Q: The target is RNA polymerase sigma-70 factor (ECF subfamily), with this sequence: MPIQTVHNEAVLVAQLIKGDEKAFAGLFDAYHHQLTAYVHSIIQSKEMAIEIVQDVYVKVWVNRHELKEVHHFTPWLFILTRNYTLNCLKKMARDRKKAQQYEQFVFTSSDPVTAAELRPDYLSLIDRAVAQLPPQQQQVYLLSRVDGLKYAEIAEKMGISPTTVKKYMQIALKAIAGFVKSHAVVLLMLLNR

The starting binder is: DEDRDELIMALFDALEFAEFILEAYEEFSDGGDDDDDDEFEEFLARQFDRYLRAAINFIEELL

The two are predicted to dock like this:
């Protein structure tokens, strides 16, 4: 679901960094409903979703000076919110586990990212998708993901500009997403037979 | 059957969020005017890989 951004978002963020409470309220009003609906789809408690979103906004306000390093506020805000939501789910599972002692999959089933992180890391569809990339795009992706190199380090190692590294990475990510999505669509067709 | 439907929902939720991250990455990479954005682009790439890997694991579980 596409996320709508507020008009003048960059201006509001700059004002928020300076401690402008009206800018903070404007950003809150712009995103509060979208964030709450998003969290509610995961948590299944509207009251908890409201609390999580409020906690996220408190964190944004308290750490507003660090926002000078955040150049894309909307995606950053949604990623922060999802990470907070996942941490809340993990805490709830631990509390239930202490009470029940038999629950091992409750959050795994309700949280697709957590479930994936608990599985062993196997050669998978990503490796097949990466193998289909042109050699330079493949090398950029692997140096970044497998070797953990920064874009500047990749640029130096490959003898290309950092701008070219970013472009190769963008193209690689798009190709990998398309490959995985195609397999997901084919799987759905097979399951509907 | 409820487990299968849950996995299908989780798969496409992970893909949808991975596509959201990719859109942010593309916007940032194409409209970026600042070398300091490299760390955010790298962060987005790591988040993308995380959700894409989750989607792949759900595909494998459904097979």
């Amino acid at each position: 679901m596409p996320i709508q951004t507020v008009h003048n978002e960059a201006v509001l963020v700059a004002q928020l960094i300076k401690g402008d409470e009206k800018a903070f309220a404007g950003l809150f009003d712009a995103y509060h409903h979208q964030l709450t609906a998003y969290v509610h789809s995961i948590i299944q408690s509207k009251e908890m979703a409201i609390e999580i979103v409020q906690d996220v906004y408190v964190k944004v306000w308290v750490n507003r000076h660090e926002l000078k390093e955040v150049h894309h506020f909307t995606p950053w805000l949604f990623i922060l919110t999802r990470n907070y939501t996942l941490n809340c789910l993990k805490k709830m599972a631990r509390d239930r586990k202490k009470a029940q002692q038999y629950e091992q999959f409750v959050f795994t089933s309700s949280d697709p990212v957590t479930a994936a992180e608990l599985r062993p890391d196997y050669l998978s569809l990503i490796d097949r998708a990466v193998a289909q990339l042109p050699p330079q795009q493949q090398q950029v992706y692997l140096l970044s993901r497998v070797d953990g190199l920064k874009y500047a380090e990749i640029a130096e190692k490959m003898g290309i500009s950092p701008t070219t590294v970013k472009k190769y990475m963008q193209i690689a990510l798009k190709a990998i997403a398309g490959f995985v999505k195609s397999h997901a669509v084919v799987l759905l067709m097979l399951l509907n037979r | 059957d409820e487990d299968r439907d849950e996995l299908i929902m989780a798969l496409f939720d992970a893909l949808e969020f991975a596509e959201f991250i990719l859109e942010a990455y593309e916007e940032f990479s194409d409209g970026g005017d600042d070398d300091d954005d490299d760390e955010f682009e790298e962060f987005l790439a790591r988040q993308f890989d995380r959700y894409l890997r989750a989607a792949i694991n759900f595909i494998e579980e459904l097979l």

A: All structures and binding outcomes here are computational predictions, and none has been measured.

Q: What does I59->M do in the binder's second helix?

A: It is predicted to stabilize the complex. I59 rests against the target's A184 and L187. With the binder slightly repositioned, methionine keeps both and also reaches L125 and H183, so its longer, flexible chain probably fills this mostly nonpolar patch better. This becomes the best design so far.

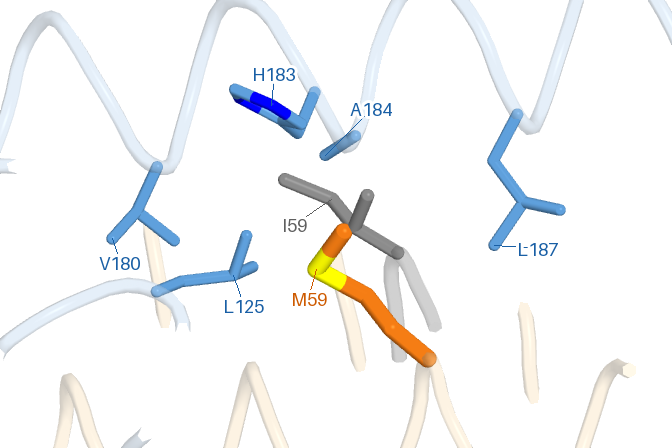
I59->M is shown with target residues L125, H183, A184 and L187, with the old side chain gray, the new one orange and the target's residues blue. The close-ups each come from a single predicted structure, whose polar contacts are dashed; the text goes by what most predictions agree on, which may be fewer bonds.

Q: And F40->L, in the same helix?

A: Predicted stability hardly changes, so F40 stays. Phenylalanine lies against the target's H72 and P75, while leucine keeps only H72. The binder settles differently, gaining contacts with Y122, L123 and I126 but losing its salt bridge from E41 to the target's K166, and these changes may cancel.

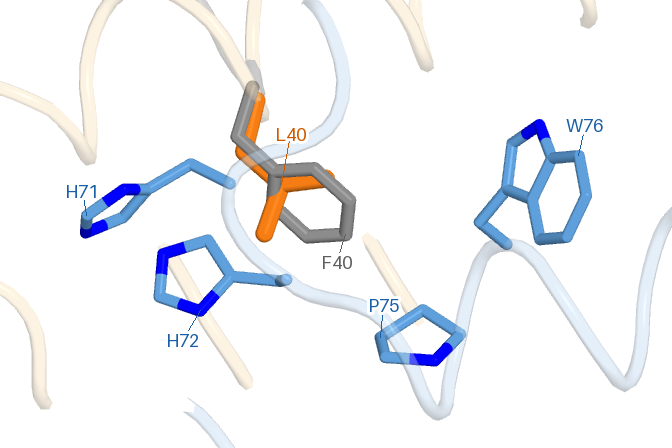
F40->L is shown with the target's H71, H72, P75 and W76.

Q: How does L22->Y fare in the first helix?

A: The mutation is predicted to destabilize the complex and is dropped. Leucine sits against the target's L173 and K174, whereas tyrosine meets Q170 and K174. Giving up the hydrophobic contact with L173 may cost more than new polar bonds elsewhere return.

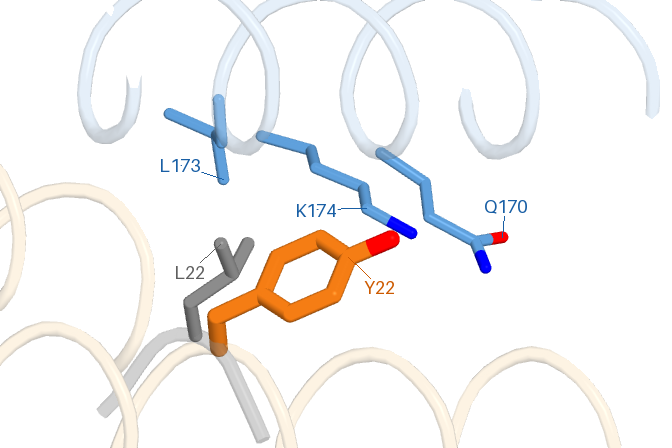
L22->Y is shown with the target's Q170, L173 and K174.

Q: What about L11->I, also in the first helix?

A: The complex is predicted to be about as stable, and L11 is retained. Leucine nestles against the target's A184, which isoleucine only grazes as the binder moves. Keeping a hydrophobic side chain of the same size may be enough.

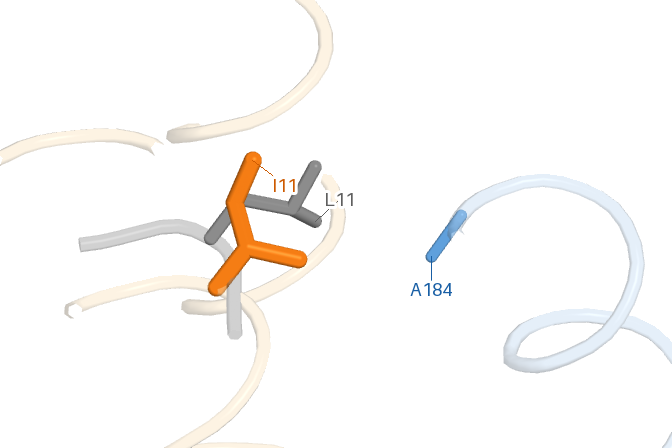
L11->I is shown with the target's A184.

Q: What happens with L52->W, in the second helix?

A: It is predicted to destabilize the complex severely, so it is discarded. Leucine fits among the target's I126, I176 and V180. Tryptophan loses V180, and binder residues F12, Y25 and M59 each lose a contact too. The large ring probably does not fit and disturbs the surrounding packing.

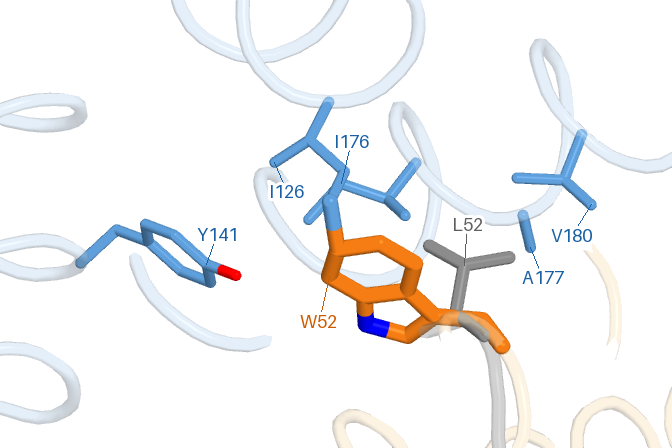
L52->W is shown with the target's I126, Y141, I176, A177 and V180.

Q: And A45->E, earlier in that helix?

A: This candidate is predicted to stabilize the complex and becomes the best design so far, alongside M59. Alanine only skims the target's Y151, M169 and L173. Glutamate forms a salt bridge with R145 and a hydrogen bond with Y151. Reaching these polar partners apparently outweighs the contacts that binder residues Y25 and E42 lose.

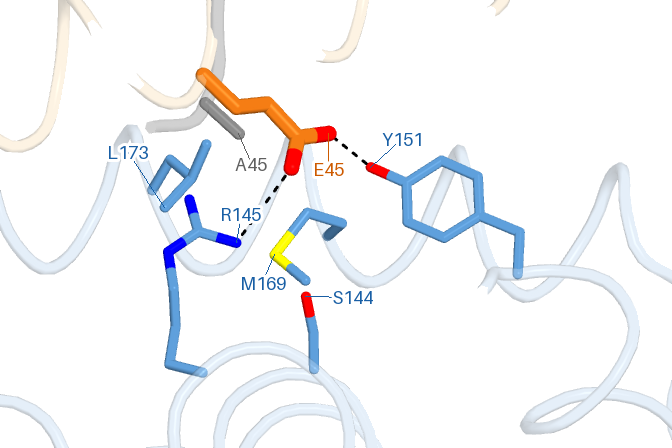
A45->E is shown with the target's S144, R145, Y151, M169 and L173.

Q: What does F40->Y do?

A: It has little effect on predicted stability and is not kept. Phenylalanine touches the target's H72, but the binder repositions and tyrosine finds no consistent partner. Together with the leucine result, this suggests the exact side chain matters little here.

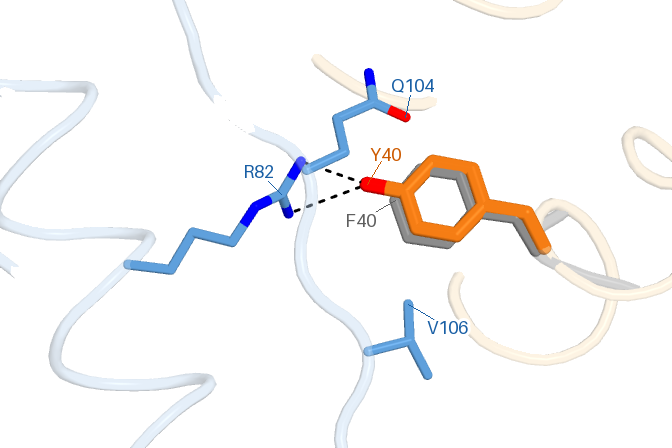
F40->Y is shown with the target's R82, Q104 and V106, with the old binder overlaid on the new pose.

Q: How about R50->K, in the second helix?

A: The prediction is essentially unchanged, so R50 remains. Arginine has no lasting partner on the target in this design, and lysine merely brushes N83. The swap preserves the charge and adds almost nothing to the interface.

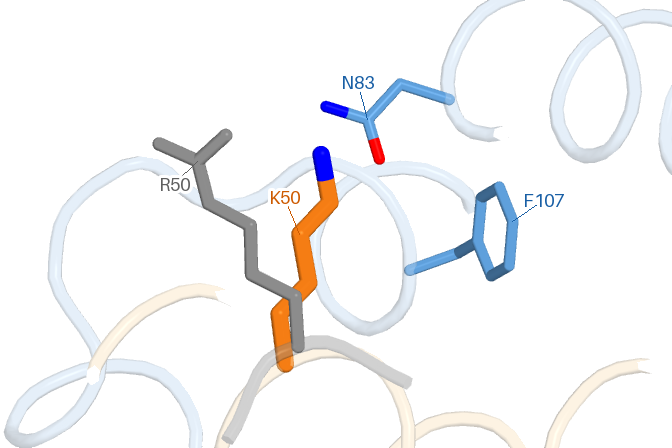
R50->K is shown with the target's N83 and F107.

Q: What comes of E16->P, in the first helix?

A: Proline is predicted to destabilize the complex greatly and is rejected. Glutamate only grazes the target's R82, and proline makes no consistent contact, a difference too small to explain the outcome. More likely, proline distorts the helix, since it lacks the amide hydrogen needed for helical hydrogen bonding.

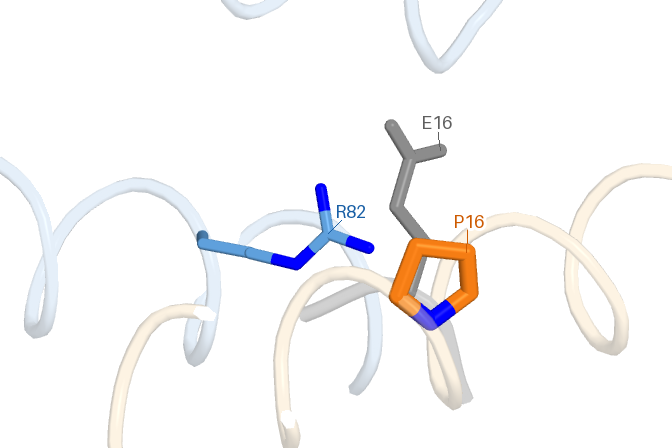
E16->P is shown with the target's R82.

Q: And its neighbor, with F17->G?

A: Predicted stability stays about level, and F17 is kept. The ring lies against the target's I79 and R82, while glycine scarcely reaches R82. The binder's I21 picks up I79, and its D13 and F20 gain contacts too, which may compensate.

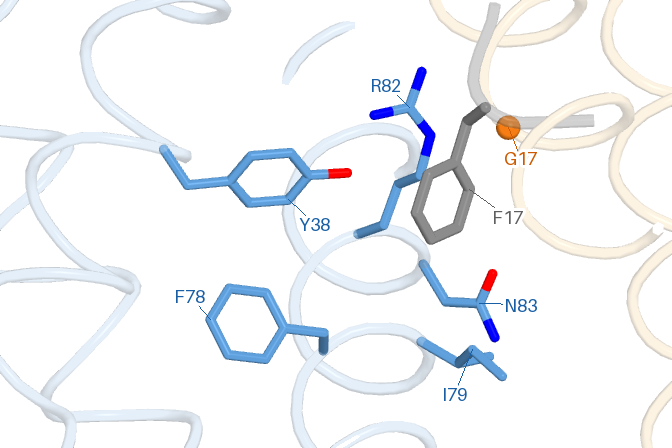
F17->G is shown with the target's Y38, F78, I79, R82 and N83.

Q: What about R50->L?

A: It neither stabilizes nor destabilizes the predicted complex appreciably, and is not carried forward. Neither side chain engages the target consistently. With lysine also neutral, this position seems indifferent to whether it carries a positive charge.

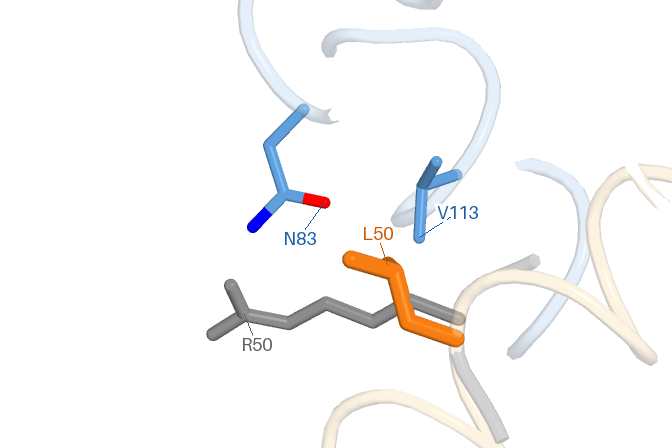
R50->L is shown with the target's N83 and V113.

Q: How does E41->N turn out, in the second helix?

A: There is no clear change in predicted stability, so E41 stays. Glutamate forms a salt bridge with the target's K166, whereas the shorter, neutral asparagine only brushes K166 and Y151. That bridge seems to contribute little, perhaps because water competes for both charges.

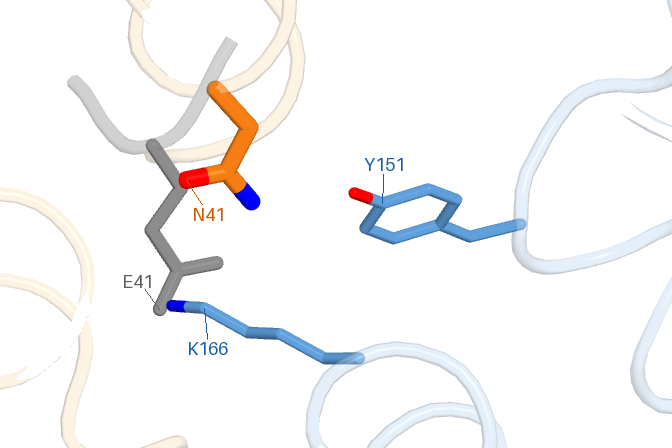
E41->N is shown with the target's Y151 and K166.

Q: What does L11->N do?

A: A large destabilization of the complex is predicted, and the mutation is dropped. Asparagine retains only a faint contact with the target's A184 as the binder moves. Isoleucine does the same without penalty, so contacts alone do not explain this. The position probably needs hydrophobic character, possibly for the binder's own fold as well.

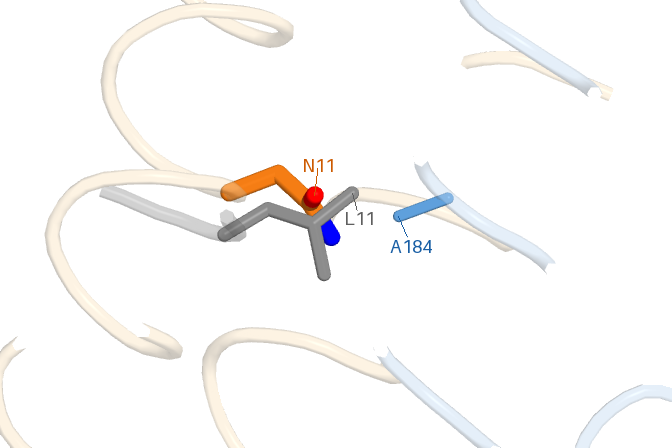
L11->N is shown with the target's A184.

Q: And L52->Y?

A: Tyrosine is predicted to destabilize the complex sharply, so L52 stays. It keeps the target's I126, reaches I176 and hydrogen bonds to Y141, but loses V180. The binder is displaced, and its M59 parts from L125. Tryptophan loses those same two contacts, suggesting that bulky rings suit this site poorly even with an added hydrogen bond.

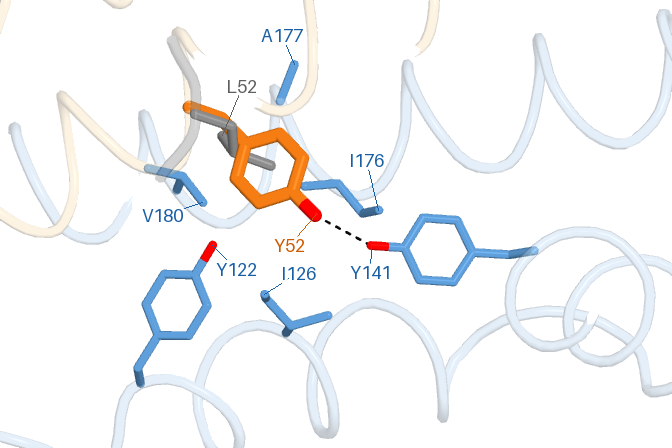
L52->Y is shown with the target's Y122, I126, Y141, I176, A177 and V180.

Q: What happens with D49->L, in the second helix?

A: This is predicted to stabilize the complex and is kept. Aspartate forms a salt bridge with the target's R145, while leucine lies against Y141 and R145. The binder readjusts, and its Y25 regains Y151 and M169. Since the binder's E45 already pairs with R145, nonpolar packing here is plausibly worth more than a second negative charge.

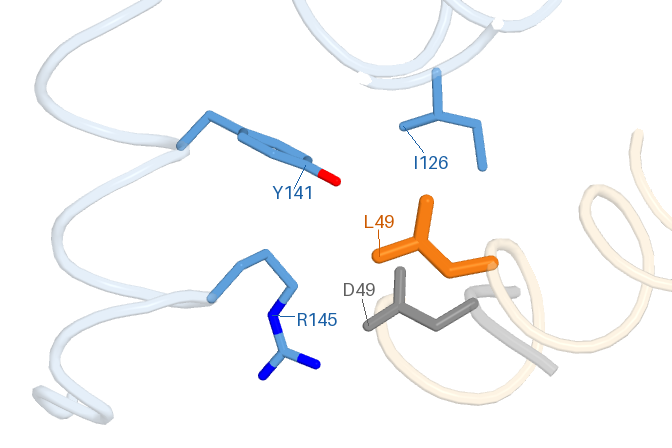
D49->L is shown with the target's I126, Y141 and R145.

Q: Which design is best overall?

A: The one combining I59->M, A45->E and D49->L, which is predicted to form a far more stable complex than the starting binder, with a confidently modelled interface.

Its sequence is: DEDRDELIMALFDALEFAEFILEAYEEFSDGGDDDDDDEFEEFLERQFLRYLRAAINFMEELL

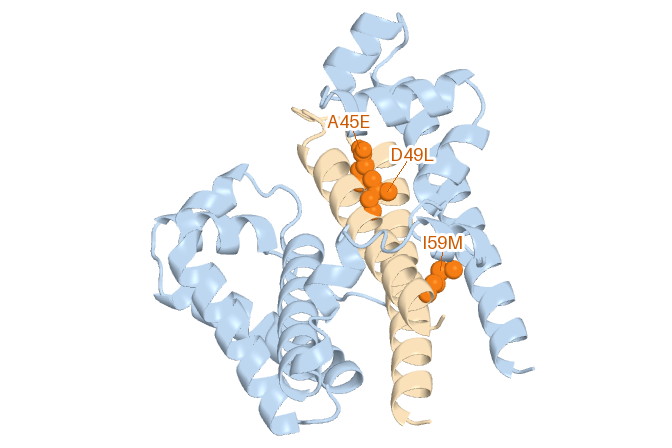
The whole final complex is shown with the target pale blue, the binder pale orange and the side chains that differ from the start as orange spheres.

Q: What does this target want from a binder?

A: The predictions favor nonpolar side chains of well-matched size along the second helix: leucine at 49 against the target's Y141 and R145, leucine at 52 against I126 and V180, and methionine at 59 among L125, H183, A184 and L187. They also favor glutamate at 45, where it reaches R145 and Y151.

In the first helix, they favor leucine at 22 beside the target's L173, and leucine or isoleucine at 11 near A184. Binder residues I8, F12, Y25, F48 and I56 also carry the modelled interface, though none is varied here. Positions 17, 40, 41 and 50 tolerate the substitutions tried.

The changes to avoid, by these predictions, are bulky aromatic rings at 52, tyrosine at 22, polar asparagine at 11 and proline within the helix at 16.